# Reshaping a nanobody against YbaQ

A lone tryptophan sits among leucines at the site studied here, a largely helical surface of the putative HTH-type transcriptional regulator YbaQ from Acetobacteraceae. Every structure and binding effect below is computed and, however plausible, has not been measured.

Target sequence: MPRDRHRCPTHPGELLRLDVIPAGFKETSEIAQAPGISCPHLHEILATRKPITPELAERLGQLLGNGPDLWIRMQAAHDDWQAAHPGIP

Starting nanobody: QVQLAETGGGLVQPGGARTLSCAASESIDNFILVGWYRQAPGKPRELVAEILFESFTNYGDSLKGRFTISRDNAANTVNLQMNNLAPEDTALYYCNATTFEGGDLNHYWGQGTQVTVSS

Residues are numbered sequentially along each chain, without an antibody numbering scheme. The nanobody uses all three binding loops. Its Ile32 in CDR1, Leu52, Phe53 and Phe56 in CDR2, and Phe100 in CDR3 cover a mostly nonpolar patch that includes target Trp71. Further along CDR3, residues 103 to 105 meet the target's N-terminal loop.

Each candidate makes changes to the running best, which is initially the starting nanobody.

## Candidate 1

What happens with Ser55 to Pro in CDR2 and Asp104 to Asn in CDR3?

Result: Predicted binding is greatly reduced. Ser55 only grazes target Leu64, while Asp104 forms salt bridges with target Arg3 and Arg7. Asparagine removes that charge and proline restricts the backbone, but the candidate cannot be placed reliably, so the cause is unresolved.

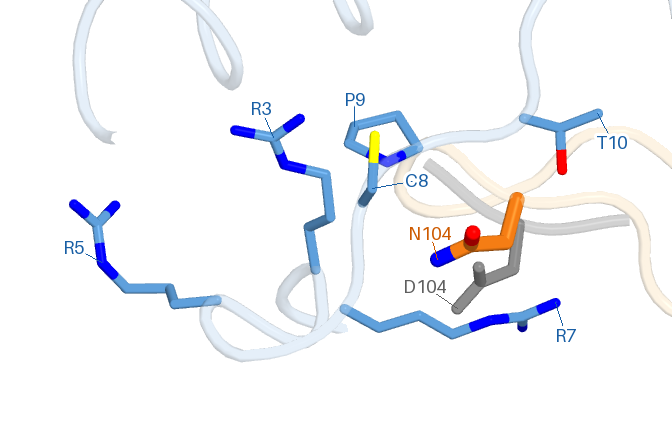
Asp104 to Asn, with the old side chain gray, the new one orange and target residues, including Arg3 and Arg7, blue. Throughout, dashed lines are the polar contacts of just the one model drawn; only those that persist from model to model count as bonds in the text.

## Candidate 2

How does CDR3 respond to Thr99 to Ser and Asp104 to Leu?

Result: The candidate is predicted to bind worse. Neither residue at 99 keeps steady contact with the target. Leu104 trades the salt bridges for packing against target Arg7 and Pro9, perhaps too little compensation. Some packing is added elsewhere, but binder Glu50 also nears target Asp19, a possible repulsion.

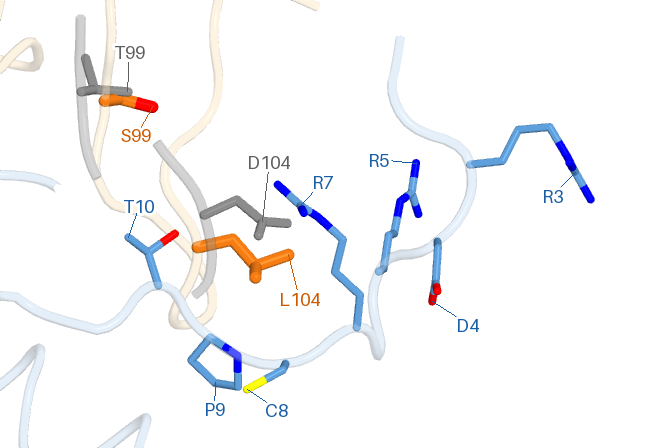
Asp104 to Leu and Thr99 to Ser, shown with target Arg3, Arg7 and Pro9.

## Candidate 3

What follows from Leu52 to Gly and Thr57 to Ser in CDR2, with Gly102 to Val in CDR3?

Result: Predicted binding is essentially unchanged, and the starting design remains the running best. Gly52 gives up leucine's packing on target Val20 and Ala23, while positions 57 and 102 stay marginal. The pose shifts and several contacts turn over. Binder Phe56 now reaches target Val20, which may offset the loss.

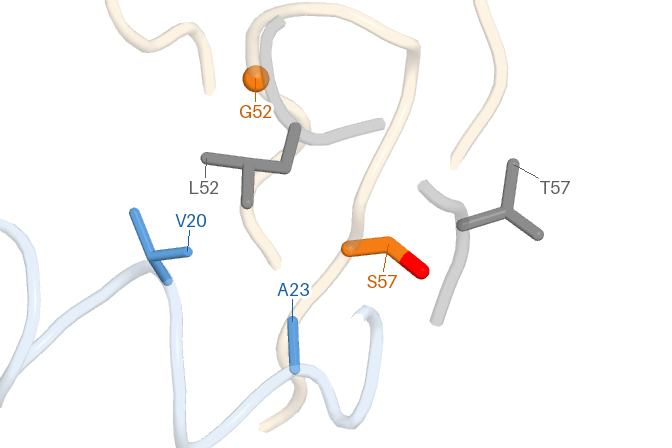
Leu52 to Gly and Thr57 to Ser beside target Val20 and Ala23.

## Candidate 4

What if Leu52 to Ile accompanies Asp104 to Leu?

Result: A weaker binder is expected. Ile52 keeps target Val20 but exchanges Ala23 for Asp19, and Leu104 touches only target Pro9. The salt bridges disappear, as does the backbone hydrogen bond between binder Gly103 and target Thr10, suggesting a looser hold on the N-terminal loop. Binder Glu50 again approaches target Asp19.

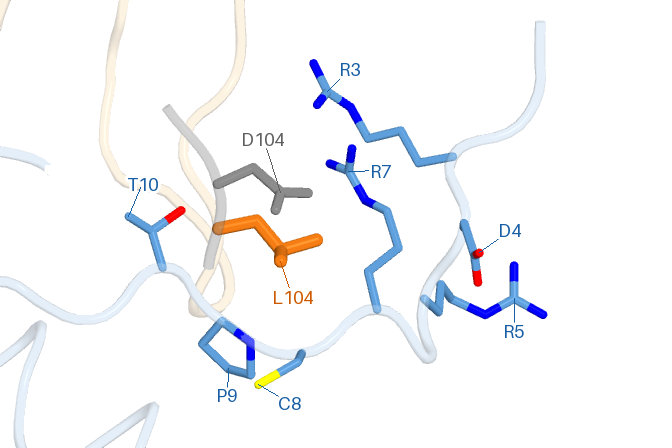
Asp104 to Leu near target Arg7, Pro9 and Thr10.

## Candidate 5

How do Phe56 to Ser and Asn58 to Leu in CDR2 fare with Phe100 to Lys?

Result: By the model, this candidate is far less likely to bind, and no dependable pose emerges. In the running best, Phe56 covers target Gly24, Phe25 and Leu64, Phe100 covers target Leu70, Arg73 and Met74, and Asn58 is peripheral. Replacing both rings with polar side chains plausibly removes too much nonpolar contact.

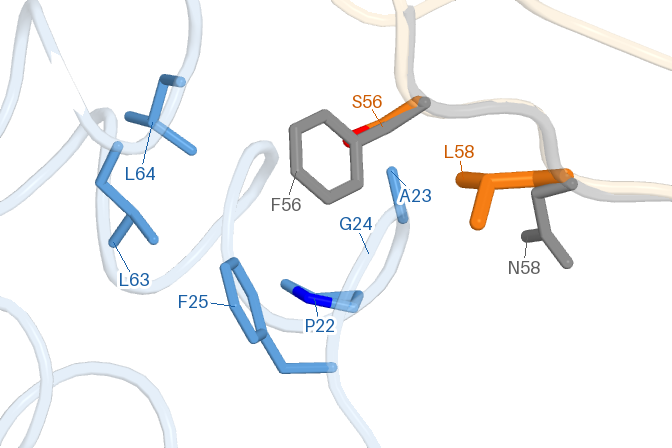
Phe56 to Ser and Asn58 to Leu, laid onto the earlier pose near target Ala23, Phe25 and Leu64.

## Candidate 6

What is the effect of Phe53 to Met with Gly102 to Tyr?

Result: Predicted binding is reduced, and the new placement is uncertain. Phe53 nestles among target Leu64, Asn66, Leu70 and Trp71, where flexible methionine may fit less well than a flat ring. Gly102 only brushes target Arg3, but a bulky tyrosine there could also disturb CDR3.

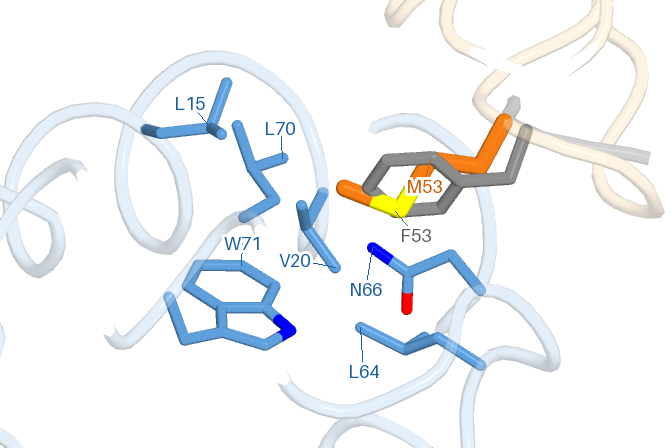
Phe53 to Met among target Leu64, Asn66, Leu70 and Trp71.

## Candidate 7

What comes of exchanging rings, Phe53 to Trp and Phe100 to His?

Result: The candidate is predicted to bind much more weakly. Both original rings touch target Leu70. Tryptophan may be too large for the space at 53, and histidine too polar for the surface at 100. Without a trustworthy pose, both ideas remain conjecture.

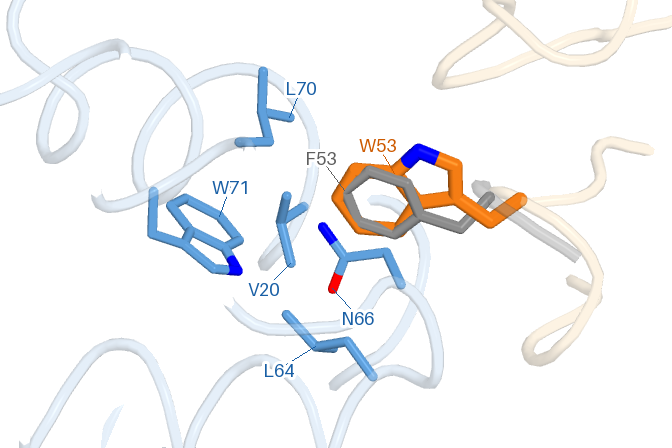
Phe53 to Trp with target Val20, Leu64, Leu70 and Trp71.

## Candidate 8

How do the neighbouring CDR3 changes Asp104 to Phe and Leu105 to Phe perform?

Result: This is expected to be a much weaker binder. The changes replace an acid paired with target Arg3 and Arg7 and a leucine resting on target Thr10. Two adjacent rings may be hard to accommodate, but no reliable structure shows which change matters.

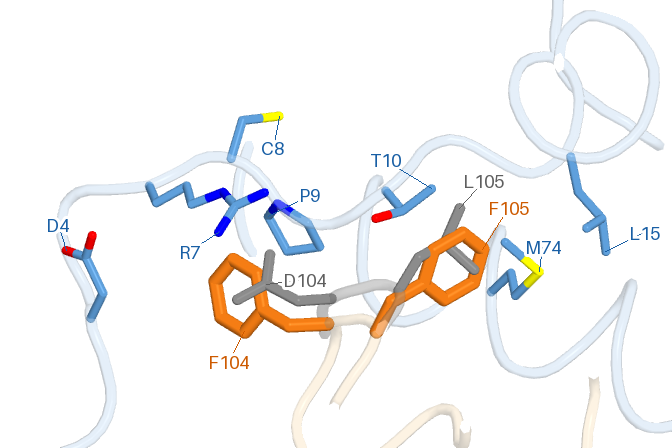
Asp104 to Phe and Leu105 to Phe near target Arg7, Pro9, Thr10 and Leu15.

## Candidate 9

What does Phe100 to Tyr do on its own?

Result: Predicted binding is improved, and Tyr100 enters the running best. The ring still lies on target Leu70 and Met74, though no longer on Arg73. Tyrosine preserves the aromatic face and adds a hydroxyl, which may suit a partly exposed position. No new hydrogen bond appears, so the contacts do not explain the gain.

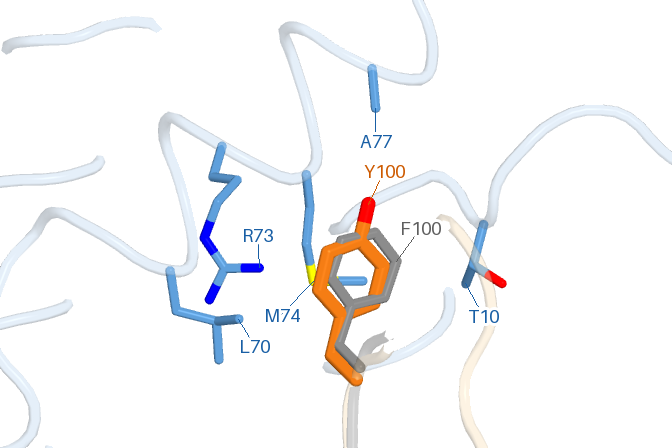
Phe100 to Tyr beside target Leu70, Arg73 and Met74.

## Candidate 10

What happens with Leu33 to Arg in CDR1 and Leu52 to Glu in CDR2?

Result: The pair is predicted to bind worse than the running best. Position 33 goes from a glancing contact to a salt bridge with target Asp19. However, Glu52 keeps only target Ala23, losing Val20, and binder Phe53 loses target Leu70. Placing a carboxylate on this nonpolar surface may cost more than the bridge returns.

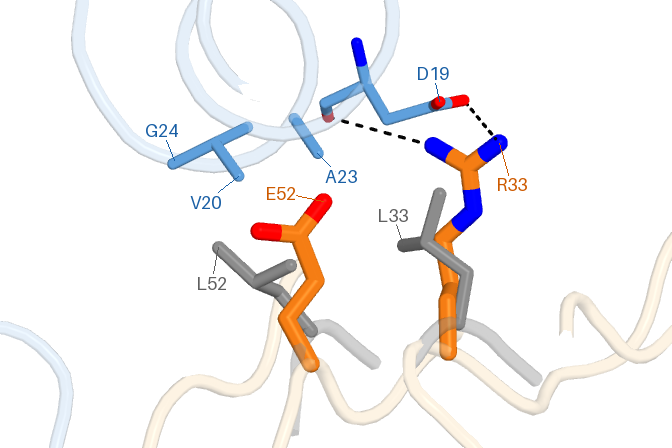
Leu52 to Glu and Leu33 to Arg with target Asp19, Val20 and Ala23.

## Candidate 11

Where do Phe53 to Leu and Gly103 to Lys lead?

Result: Predicted binding is sharply reduced. Leu53 holds target Leu64 and Asn66 but misses Leu70 and Trp71. Lys103 retains the backbone bond to target Thr10 and adds packing on Pro9 and Ala77. The missing ring is the likelier cause, although the changes are not tested separately.

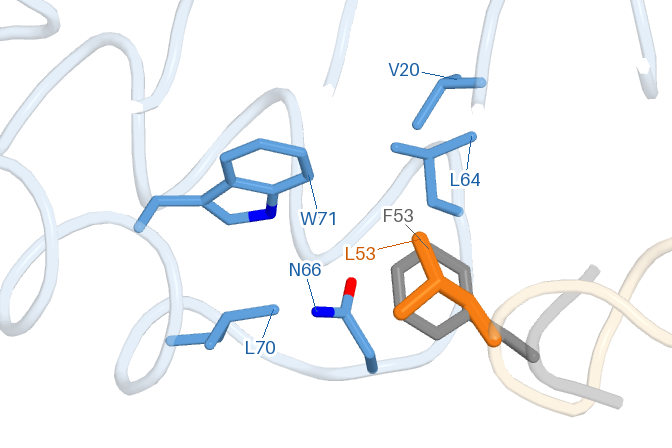
Phe53 to Leu among target Leu64, Asn66, Leu70 and Trp71.

## Candidate 12

How does the combination of Ser55 to Trp, Asn58 to Ile and Gly103 to Met fare?

Result: It is less likely to bind, by the model. Trp55 keeps the hydrogen bond that Ser55 now makes to the backbone of target Leu64, and adds packing there. Ile58 settles on target Ala23 and Gly24, and Met103 reaches target Arg3, Pro9 and Ala77. Binder Phe56 loses target Gly24, but contacts mostly grow, leaving the decline unexplained.

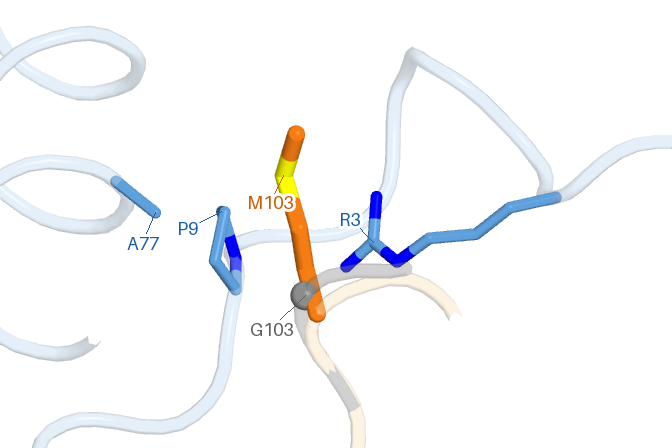
Gly103 to Met with target Arg3, Pro9 and Ala77.

## Candidate 13

What about one change per loop: Ile32 to Val, Ser55 to Arg and Tyr100 to Arg?

Result: Weaker binding is predicted, in a different pose. Position 32 leaves target Leu15 and Leu70 for Phe25, and position 100 leaves target Leu70 and Met74 for Ala23 and Phe25. Arg55 moves from target Leu64 to a salt bridge with Asp19. The original nonpolar contacts may help set the nanobody's orientation.

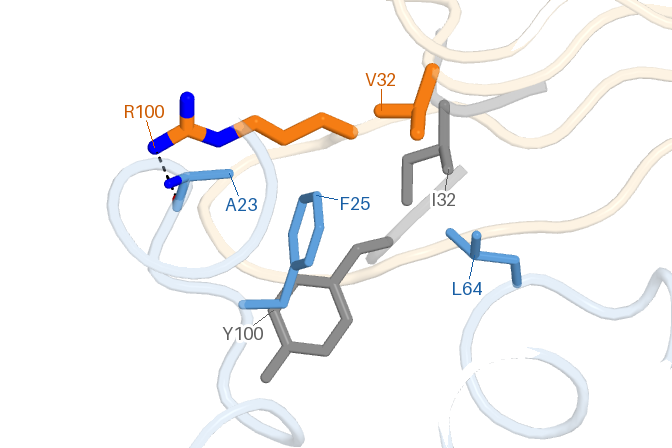
Tyr100 to Arg and Ile32 to Val, with the old binder laid onto the new pose near target Ala23, Phe25 and Leu64.

## Candidate 14

What follows from Asn58 to Lys with Leu105 to Phe?

Result: Predicted binding is reduced. Lys58 makes firmer contact with target Ala23, and Phe105 adds target Met74 to the Thr10 and Leu15 that leucine now touches. Meanwhile, binder Ser55 loses its bond to target Leu64, and binder Phe56 loses target Gly24. The larger side chains may unsettle CDR2.

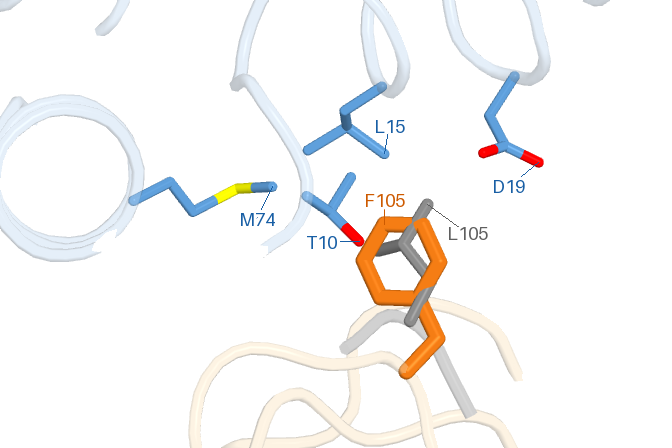
Leu105 to Phe beside target Thr10, Leu15 and Met74.

## Candidate 15

What if Asn58 to Arg is paired with Asp104 to Phe?

Result: The candidate is predicted to bind more tightly and becomes the running best. Arg58 turns a faint contact into a hydrogen bond to the backbone of target Ala23, with packing on Ala23 and Phe25. Phe104 surrenders the salt bridge to target Arg7 but lies along Asp4, Arg7, Cys8 and Pro9.

A broad ring may repay the lost charge pairing where leucine does not, though neither change is isolated. Candidate 8 also carries Phe104, so its surroundings appear to matter.

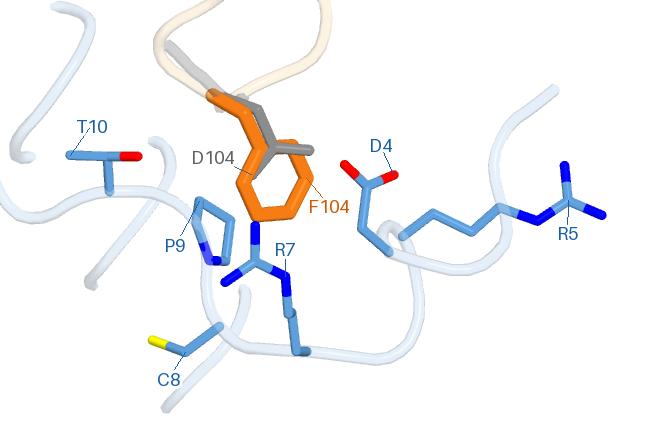
Asp104 to Phe alongside target Asp4, Arg7, Cys8 and Pro9.

## Candidate 16

How does Phe56 to Ile combine with Thr98 to Arg and His107 to Arg in CDR3?

Result: A stronger binder is expected, and all three changes are carried forward. Thr98 and His107 hardly reach target Asp19, whereas both arginines form salt bridges with it. Ile56 retains target Leu64 but gives up Phe25 and Lys26, the ring's other partners by this stage.

Elsewhere, binder Phe53 gains target Val20, binder Ile32 loses target Leu70, and the hydrogen bond from binder Ser55 disappears. The long, positive side chains plausibly gain enough at the acid to outweigh these losses.

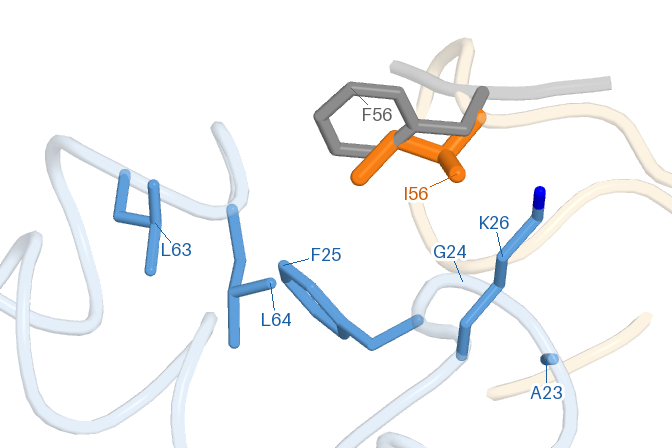
Phe56 to Ile near target Phe25, Lys26 and Leu64.

## Candidate 17

What is the effect of Leu52 to Trp, Phe104 to His and Arg107 to Glu?

Result: The candidate is predicted to bind worse and is not kept. Trp52 extends its packing to target Asp19 and Phe25. His104 hydrogen bonds to target Arg7 but leaves Cys8 and Pro9. Glu107 loses the salt bridge and has no lasting contact, as might be expected of an acid near target Asp19. Either loss could contribute.

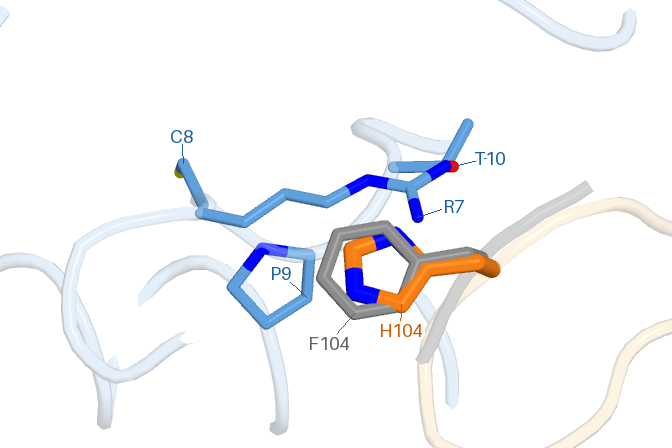
Phe104 to His with target Arg7, Cys8 and Pro9.

## The overall best design

Candidate 16 is the overall best and is predicted to bind far better than the start, with a confidently modelled interface. It carries Phe56 to Ile, Asn58 to Arg, Thr98 to Arg, Phe100 to Tyr, Asp104 to Phe and His107 to Arg.

Final nanobody: QVQLAETGGGLVQPGGARTLSCAASESIDNFILVGWYRQAPGKPRELVAEILFESITRYGDSLKGRFTISRDNAANTVNLQMNNLAPEDTALYYCNARTYEGGFLNRYWGQGTQVTVSS

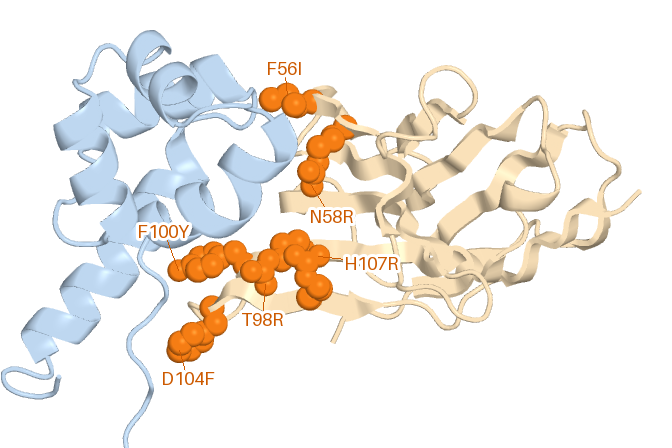
The final complex, with the target pale blue, the binder pale orange and side chains that differ from the start as orange spheres.

## What this target wants from a binder

The predictions favor an aromatic core: binder Phe53 against target Leu64, Leu70 and Trp71, and binder Tyr100 over target Leu70 and Met74. Aliphatic side chains at binder positions 32, 52, 56 and 105 surround it, although Leu52 appears dispensable in one combination.

Around this core, they favor arginines at binder positions 98 and 107 facing target Asp19, and another at 58 reaching the target backbone at Pro22 or Ala23. Along the target's N-terminal loop, they favor binder Gly103 with its backbone hydrogen bond, followed by Phe104 and Leu105. Only Tyr100 is tested alone, so the other preferences are inferred from combinations.

The predictions argue against replacing binder Phe53, putting lysine, arginine or histidine at 100, enlarging Leu105 to phenylalanine, or bringing acids near target Asp19. Extra contacts alone do not ensure better predicted binding: the favored designs keep the aromatic core seated while matching the chemistry around it.